# Nanobody substitutions against an Oceanicoccus STAS/SEC14 domain-containing protein

The nanobody covered a mostly helical surface of the target, a STAS/SEC14 domain-containing protein from Oceanicoccus. This patch mixed hydrophobic and acidic side chains and also took in a short loop and a few strand residues.

Target sequence: MAFKLEWSGKTVSCHWSGVVKGHDLVTANRLIHSDARFDDLRYMLFLMADIEQVDVTIEDVEKLAAMGIGAAKSNSSLRCATVSTDDDWYGLSSFYQMHMDEAAGPSWSLGLFKTREAAEEWLFDECFI

Starting nanobody: QVQLVESGGGLVQAGASLRLSCAASGSIFEYEYGLIGWYRQAPGKQRELVAAIKLSSGRTNYADSVKGRFTISRDRAKNMVYLQMNSLKPEDTAVYYCNFGVFPNGLFSNSWGQGTQVTVSS

Residues are numbered sequentially along each chain, not by an antibody scheme. At the start, the binder's CDR3 laid Phe103 and Phe108 against target Phe95 and its surroundings, CDR1 met Ile58 and Met98, CDR2 reached Asp101 and Glu102, and framework residues gathered around Tyr90. All structures and binding effects described here came from computation, not experiment. Each trial was made from, and compared with, the best design so far, called the reference.

Trial 1. The CDR3 substitution G101Y made predicted binding much weaker. Binder Gly101 had only grazed target Phe95, and with tyrosine there the nanobody could not be placed reliably. The ring probably needed more room than the site offered.

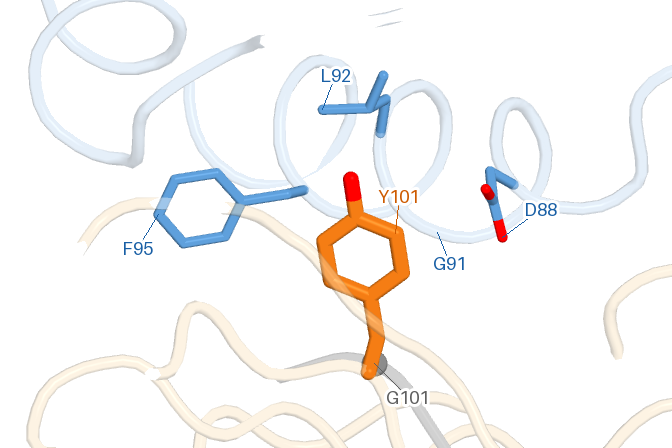
G101Y beside target Asp88, Gly91, Leu92 and Phe95, with the old side chain gray, the new one orange and target residues blue. The close-ups each come from a single predicted structure, whose polar contacts are dashed; some don't hold up in repeat predictions, and the text doesn't count them.

Trial 2. With G101S, at the same position, predicted binding was stronger. Serine rested against target Phe95, which glycine had hardly reached, and binder Phe103 gained contact with target Leu92. A small side chain seems to have filled a gap without crowding it. This design became the reference.

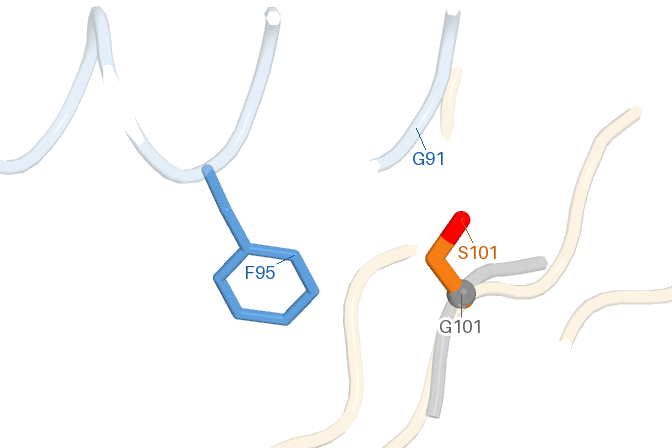
G101S with target Gly91 and Phe95.

Trial 3. F103L, in CDR3, was expected to hurt badly. Binder Phe103 had lain against target Thr57, Ile58, Val61, Leu92 and Phe95, and the leucine variant had no dependable pose. Leucine is also hydrophobic, so this largely nonpolar patch may require the size and flat shape of the ring.

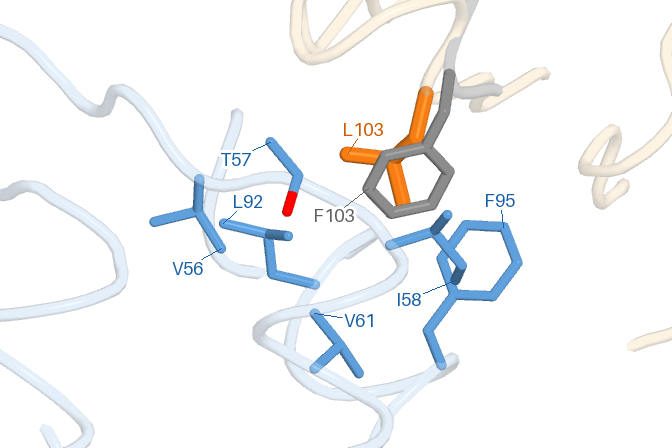
F103L among target Thr57, Ile58, Val61, Leu92 and Phe95.

Trial 4. Together, Y33H in CDR1, K54L in CDR2, and L107G and N110G in CDR3 left predicted binding about the same. Histidine kept tyrosine's contact with target Ile58. Binder Leu54 gave up lysine's salt bridge to target Glu102 but touched Phe95 as well as Met98. The glycines lost the packing on target Asp55 and the hydrogen bond to Asp88, and binder Phe103 slipped off target Val61. New hydrophobic contact may have offset these losses, but the substitutions were not carried forward.

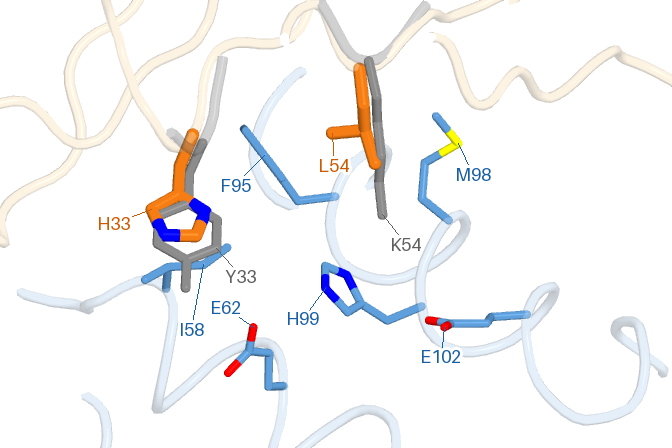
K54L and Y33H with target Ile58, Phe95, Met98 and Glu102.

Trial 5. Predicted binding was far weaker after F103Y added a hydroxyl to the CDR3 ring. Tyrosine hydrogen-bonded to the backbone of target Val56 and still met Thr57, Ile58 and Phe95, but no longer Val61 or Leu92. Binder Phe108 lost its own backbone bond to Val56, while binder Leu107 and Trp112 left target Asp55 and Asp87, respectively. The new hydrogen bond apparently came at the cost of the loop's fit.

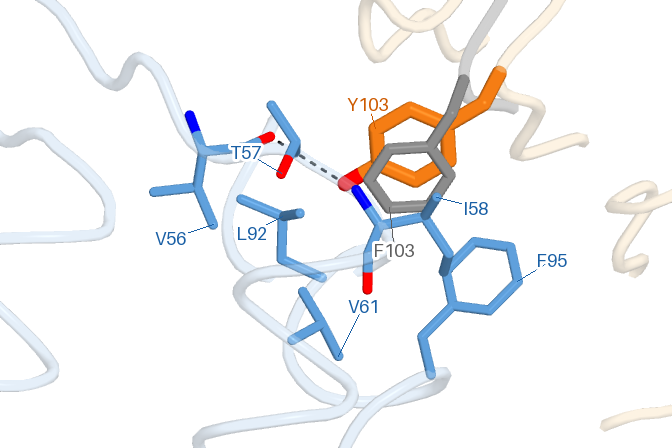
F103Y with target Val56, Thr57, Ile58, Val61, Leu92 and Phe95.

Trial 6. Combining L35I in CDR1 with N99T, F103S and G106R in CDR3 was expected to hurt severely. Binder Leu35 had covered target Ser94, Phe95 and Met98, whereas binder Asn99 and Gly106 had made only glancing contacts. No reliable complex emerged. Removal of the Phe103 ring is a plausible cause, given trial 3, though its share was not isolated.

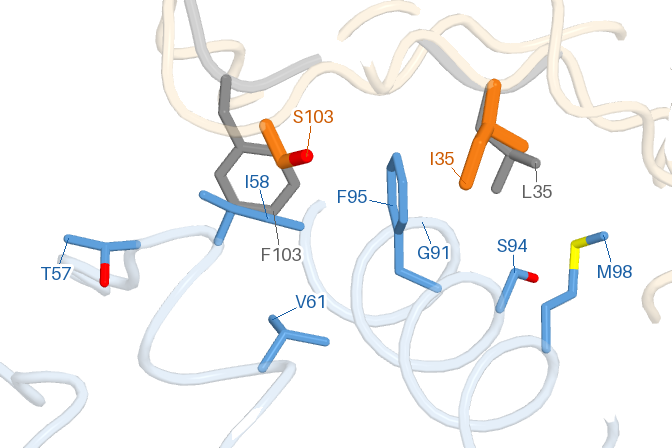
F103S and L35I laid onto the earlier design's pose, near target Ile58, Ser94, Phe95 and Met98.

Trial 7. Y33F and G34R in CDR1, K54G in CDR2 and N99K in CDR3 gave much weaker predicted binding. Binder Gly34 and Asn99 had just brushed target Phe95 and Gly91, respectively, and long charged side chains may not have fitted there. K54G also removed the lysine that paired with target Glu102. The variant's placement was too uncertain to distinguish these explanations.

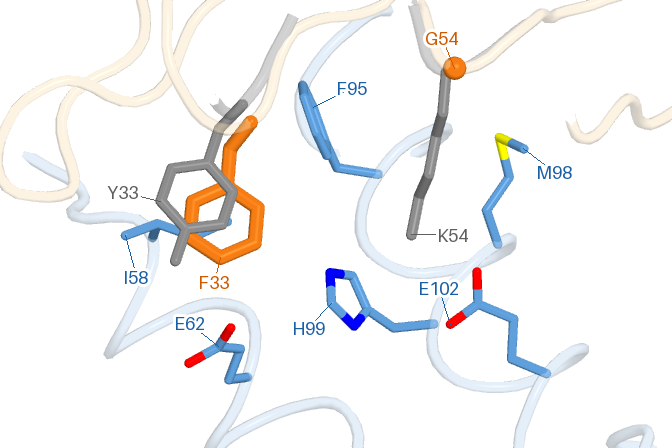
Y33F and K54G laid onto the earlier design's pose, near target Ile58, Met98 and Glu102.

Trial 8. A design carrying E30D and I36M in CDR1 and S101G and N105D in CDR3 had weaker predicted binding. Binder positions 30, 36 and 105 made no lasting contact with the target before or after. Returning to Gly101 loosened the contact with target Phe95, while binder Phe103 lost target Leu92 and binder Asn61 lost target Met98. This largely mirrored trial 2, making the reversion the likeliest cause.

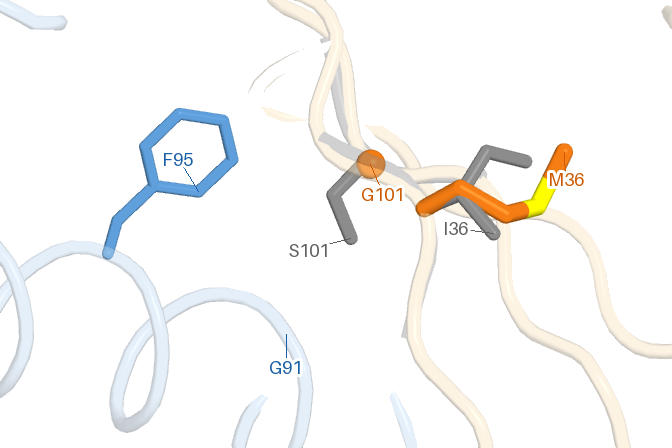
S101G and I36M with target Gly91 and Phe95.

Trial 9. K54Q and R59K in CDR2, with S101W and F108L in CDR3, weakened predicted binding sharply. Binder Lys54 and Arg59 had both formed salt bridges with target Glu102, and binder Phe108 had sat against target Asp88, Gly91, Leu92 and Phe95. The variant found no convincing pose. Tryptophan may have overfilled position 101, as tyrosine seemed to, but the other substitutions could also have contributed.

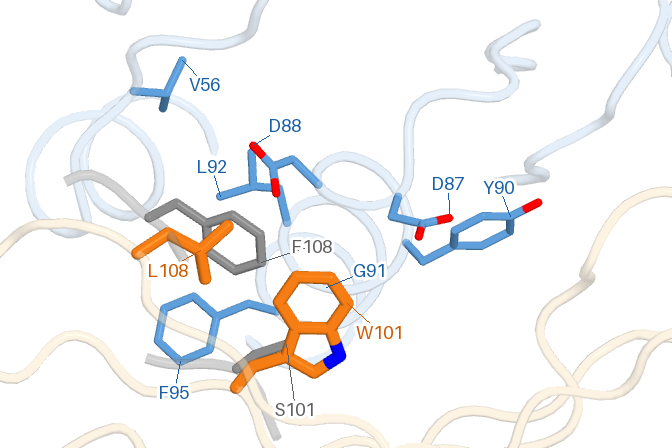
F108L and S101W with target Val56, Asp88, Gly91, Leu92 and Phe95.

Trial 10. On its own, Y33K in CDR1 was expected to hurt. Lysine stayed against target Ile58 and added a salt bridge to Glu62. In the framework, binder Gln46 gained a hydrogen bond to the backbone of target Lys114, and binder Arg47 a salt bridge to target Asp87. However, binder Lys54 shifted from target Met98 to Phe95, and binder Ser101 and Phe103 lost their respective contacts with Phe95 and Leu92. Exposed salt bridges compete with water, and these probably could not repay the lost central packing.

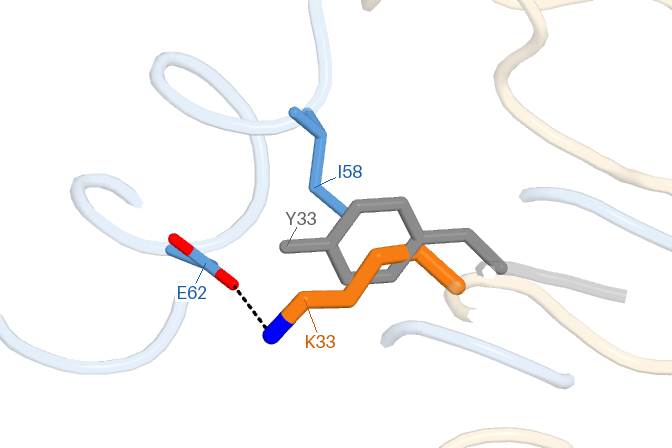
Y33K with target Ile58 and Glu62.

Trial 11. G34A, L35Q and I36M in CDR1, with N110S in CDR3, were expected to help. Binder Gln35 kept leucine's packing on target Phe95 and Met98 and hydrogen-bonded to Ser94, which lost its bond to binder Tyr39. Binder Ser110 preserved the hydrogen bond to target Asp88, binder Ala34 still only skimmed Phe95, and binder Met36 made no steady contact. Binder Phe103 lost target Val61. Glutamine may suit a spot where a hydroxyl lies beside hydrophobic side chains, but no single substitution could be credited. All four joined Ser101 in the new reference.

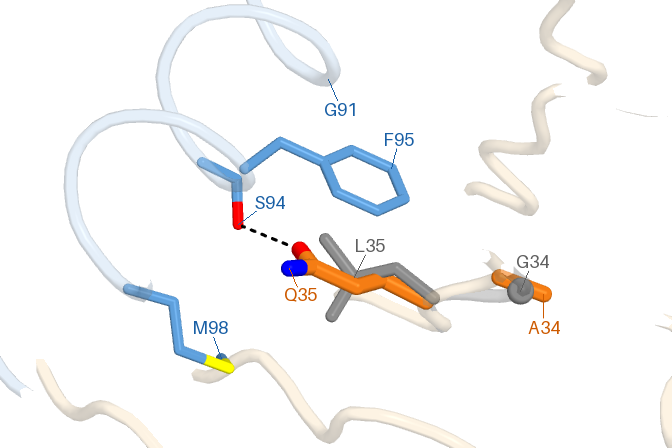
L35Q and G34A with target Gly91, Ser94, Phe95 and Met98.

Trial 12. Predicted binding became far weaker with I53L and N61M in CDR2 plus F103L and F108D in CDR3. Binder Ile53 and Asn61 had touched the target only lightly, while both phenylalanines had pressed on target Leu92 and Phe95. No trustworthy pose remained, probably because both rings were gone and an aspartate had been introduced near target Asp88.

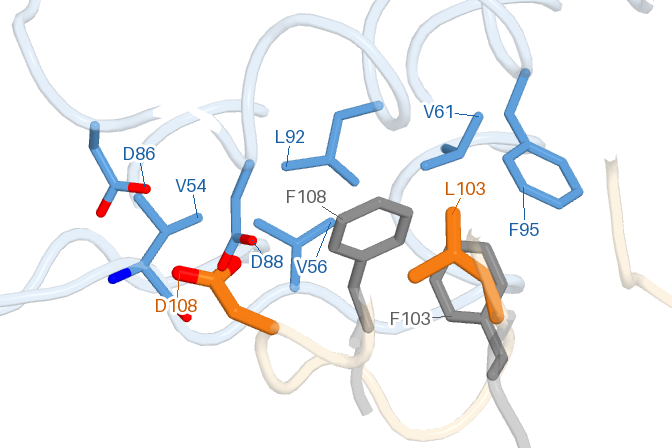
F103L and F108D laid onto the earlier design's pose, near target Val56, Asp88, Leu92 and Phe95.

Trial 13. S110G, in CDR3, was expected to hurt greatly. It removed the hydroxyl that could bond to target Asp88, and the complex could no longer be modelled with confidence. The lost hydrogen bond or a more flexible loop might be responsible. Yet glycine had been tolerated here in trial 4, alongside different residues, so that contact alone does not explain the result.

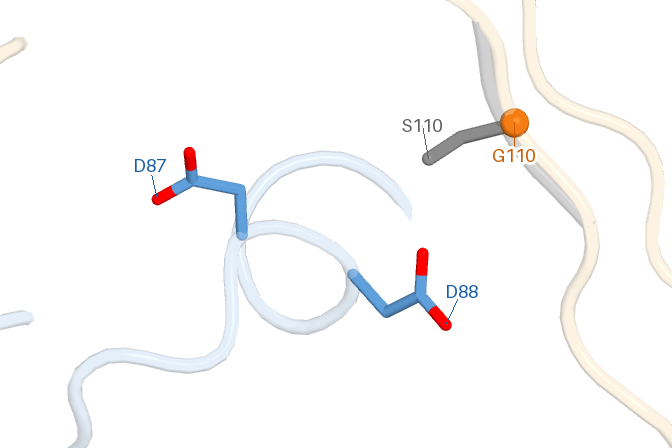
S110G laid onto the earlier design's pose, beside target Asp87 and Asp88.

Trial 14. The CDR3 substitution F108M left predicted binding much weaker. Methionine still met target Asp88, Gly91 and Leu92, but lost the contact with Phe95 and the backbone-to-backbone hydrogen bond with Val56. Binder Lys54 also came away from target Met98. The rigid ring may have held the loop's backbone in place in a way that a flexible chain could not.

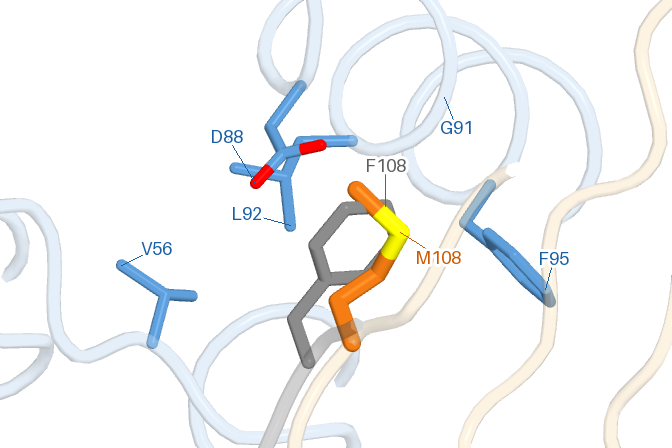
F108M with target Val56, Asp88, Gly91, Leu92 and Phe95.

Trial 15. With Y33L in CDR1, R59K and N61K in CDR2 and L107M in CDR3, predicted binding was weaker. Binder Lys61 fitted against target Gln97, Met98 and Asp101 more closely than asparagine had, forming a salt bridge with Asp101. Binder Lys59 kept Met98 but lost arginine's salt bridge to target Glu102 and its hydrogen bond to the Asp101 backbone. Binder Leu33 retained target Ile58, while binder Met107 and Gln35 lost target Asp55 and Met98, respectively. The new charge pair apparently did not cover these losses.

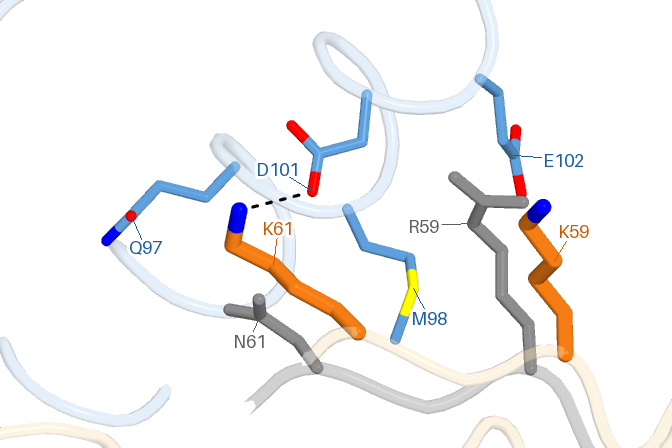
N61K and R59K with target Gln97, Met98, Asp101 and Glu102.

Trial 16. F108E, in CDR3, was expected to hurt a great deal. The binder's phenylalanine had packed against target Asp88, Gly91, Leu92 and Phe95, and the glutamate variant had no well-defined placement. Burying a negative charge among nonpolar residues and next to an aspartate was probably costly.

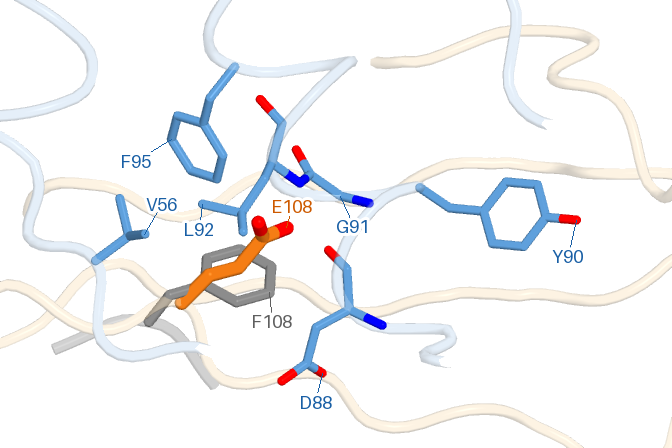
F108E laid onto the earlier design's pose, near target Asp88, Gly91, Leu92 and Phe95.

The best design was that of trial 11, which carried G34A, L35Q, I36M, G101S and N110S. Its predicted binding was far stronger than that of the starting nanobody, and its interface was modelled with confidence.

Final nanobody: QVQLVESGGGLVQAGASLRLSCAASGSIFEYEYAQMGWYRQAPGKQRELVAAIKLSSGRTNYADSVKGRFTISRDRAKNMVYLQMNSLKPEDTAVYYCNFSVFPNGLFSSSWGQGTQVTVSS

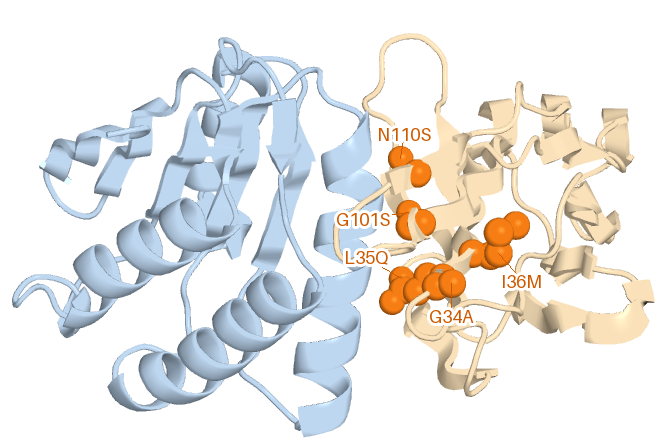
The whole final complex, with the target pale blue, the binder pale orange and side chains that differ from the start as orange spheres.

Against this target, the predictions favored phenylalanine at binder positions 103 and 108, packed on target Leu92 and Phe95, with the backbone of Phe108 bonded to target Val56. They preferred a small serine at binder position 101. As part of a combination, they also favored binder Gln35 and Ser110, hydrogen-bonded to target Ser94 and Asp88. Around this core, the best design kept binder Tyr33 on target Ile58, binder Lys54 and Arg59 paired with target Glu102, and framework Tyr39, Arg47 and Trp112 on target Tyr90, although the framework was never varied. The predictions argued against bulky residues at binder position 101, glycine in place of Ser110, replacing either phenylalanine even conservatively, and trading central packing for salt bridges at the rim.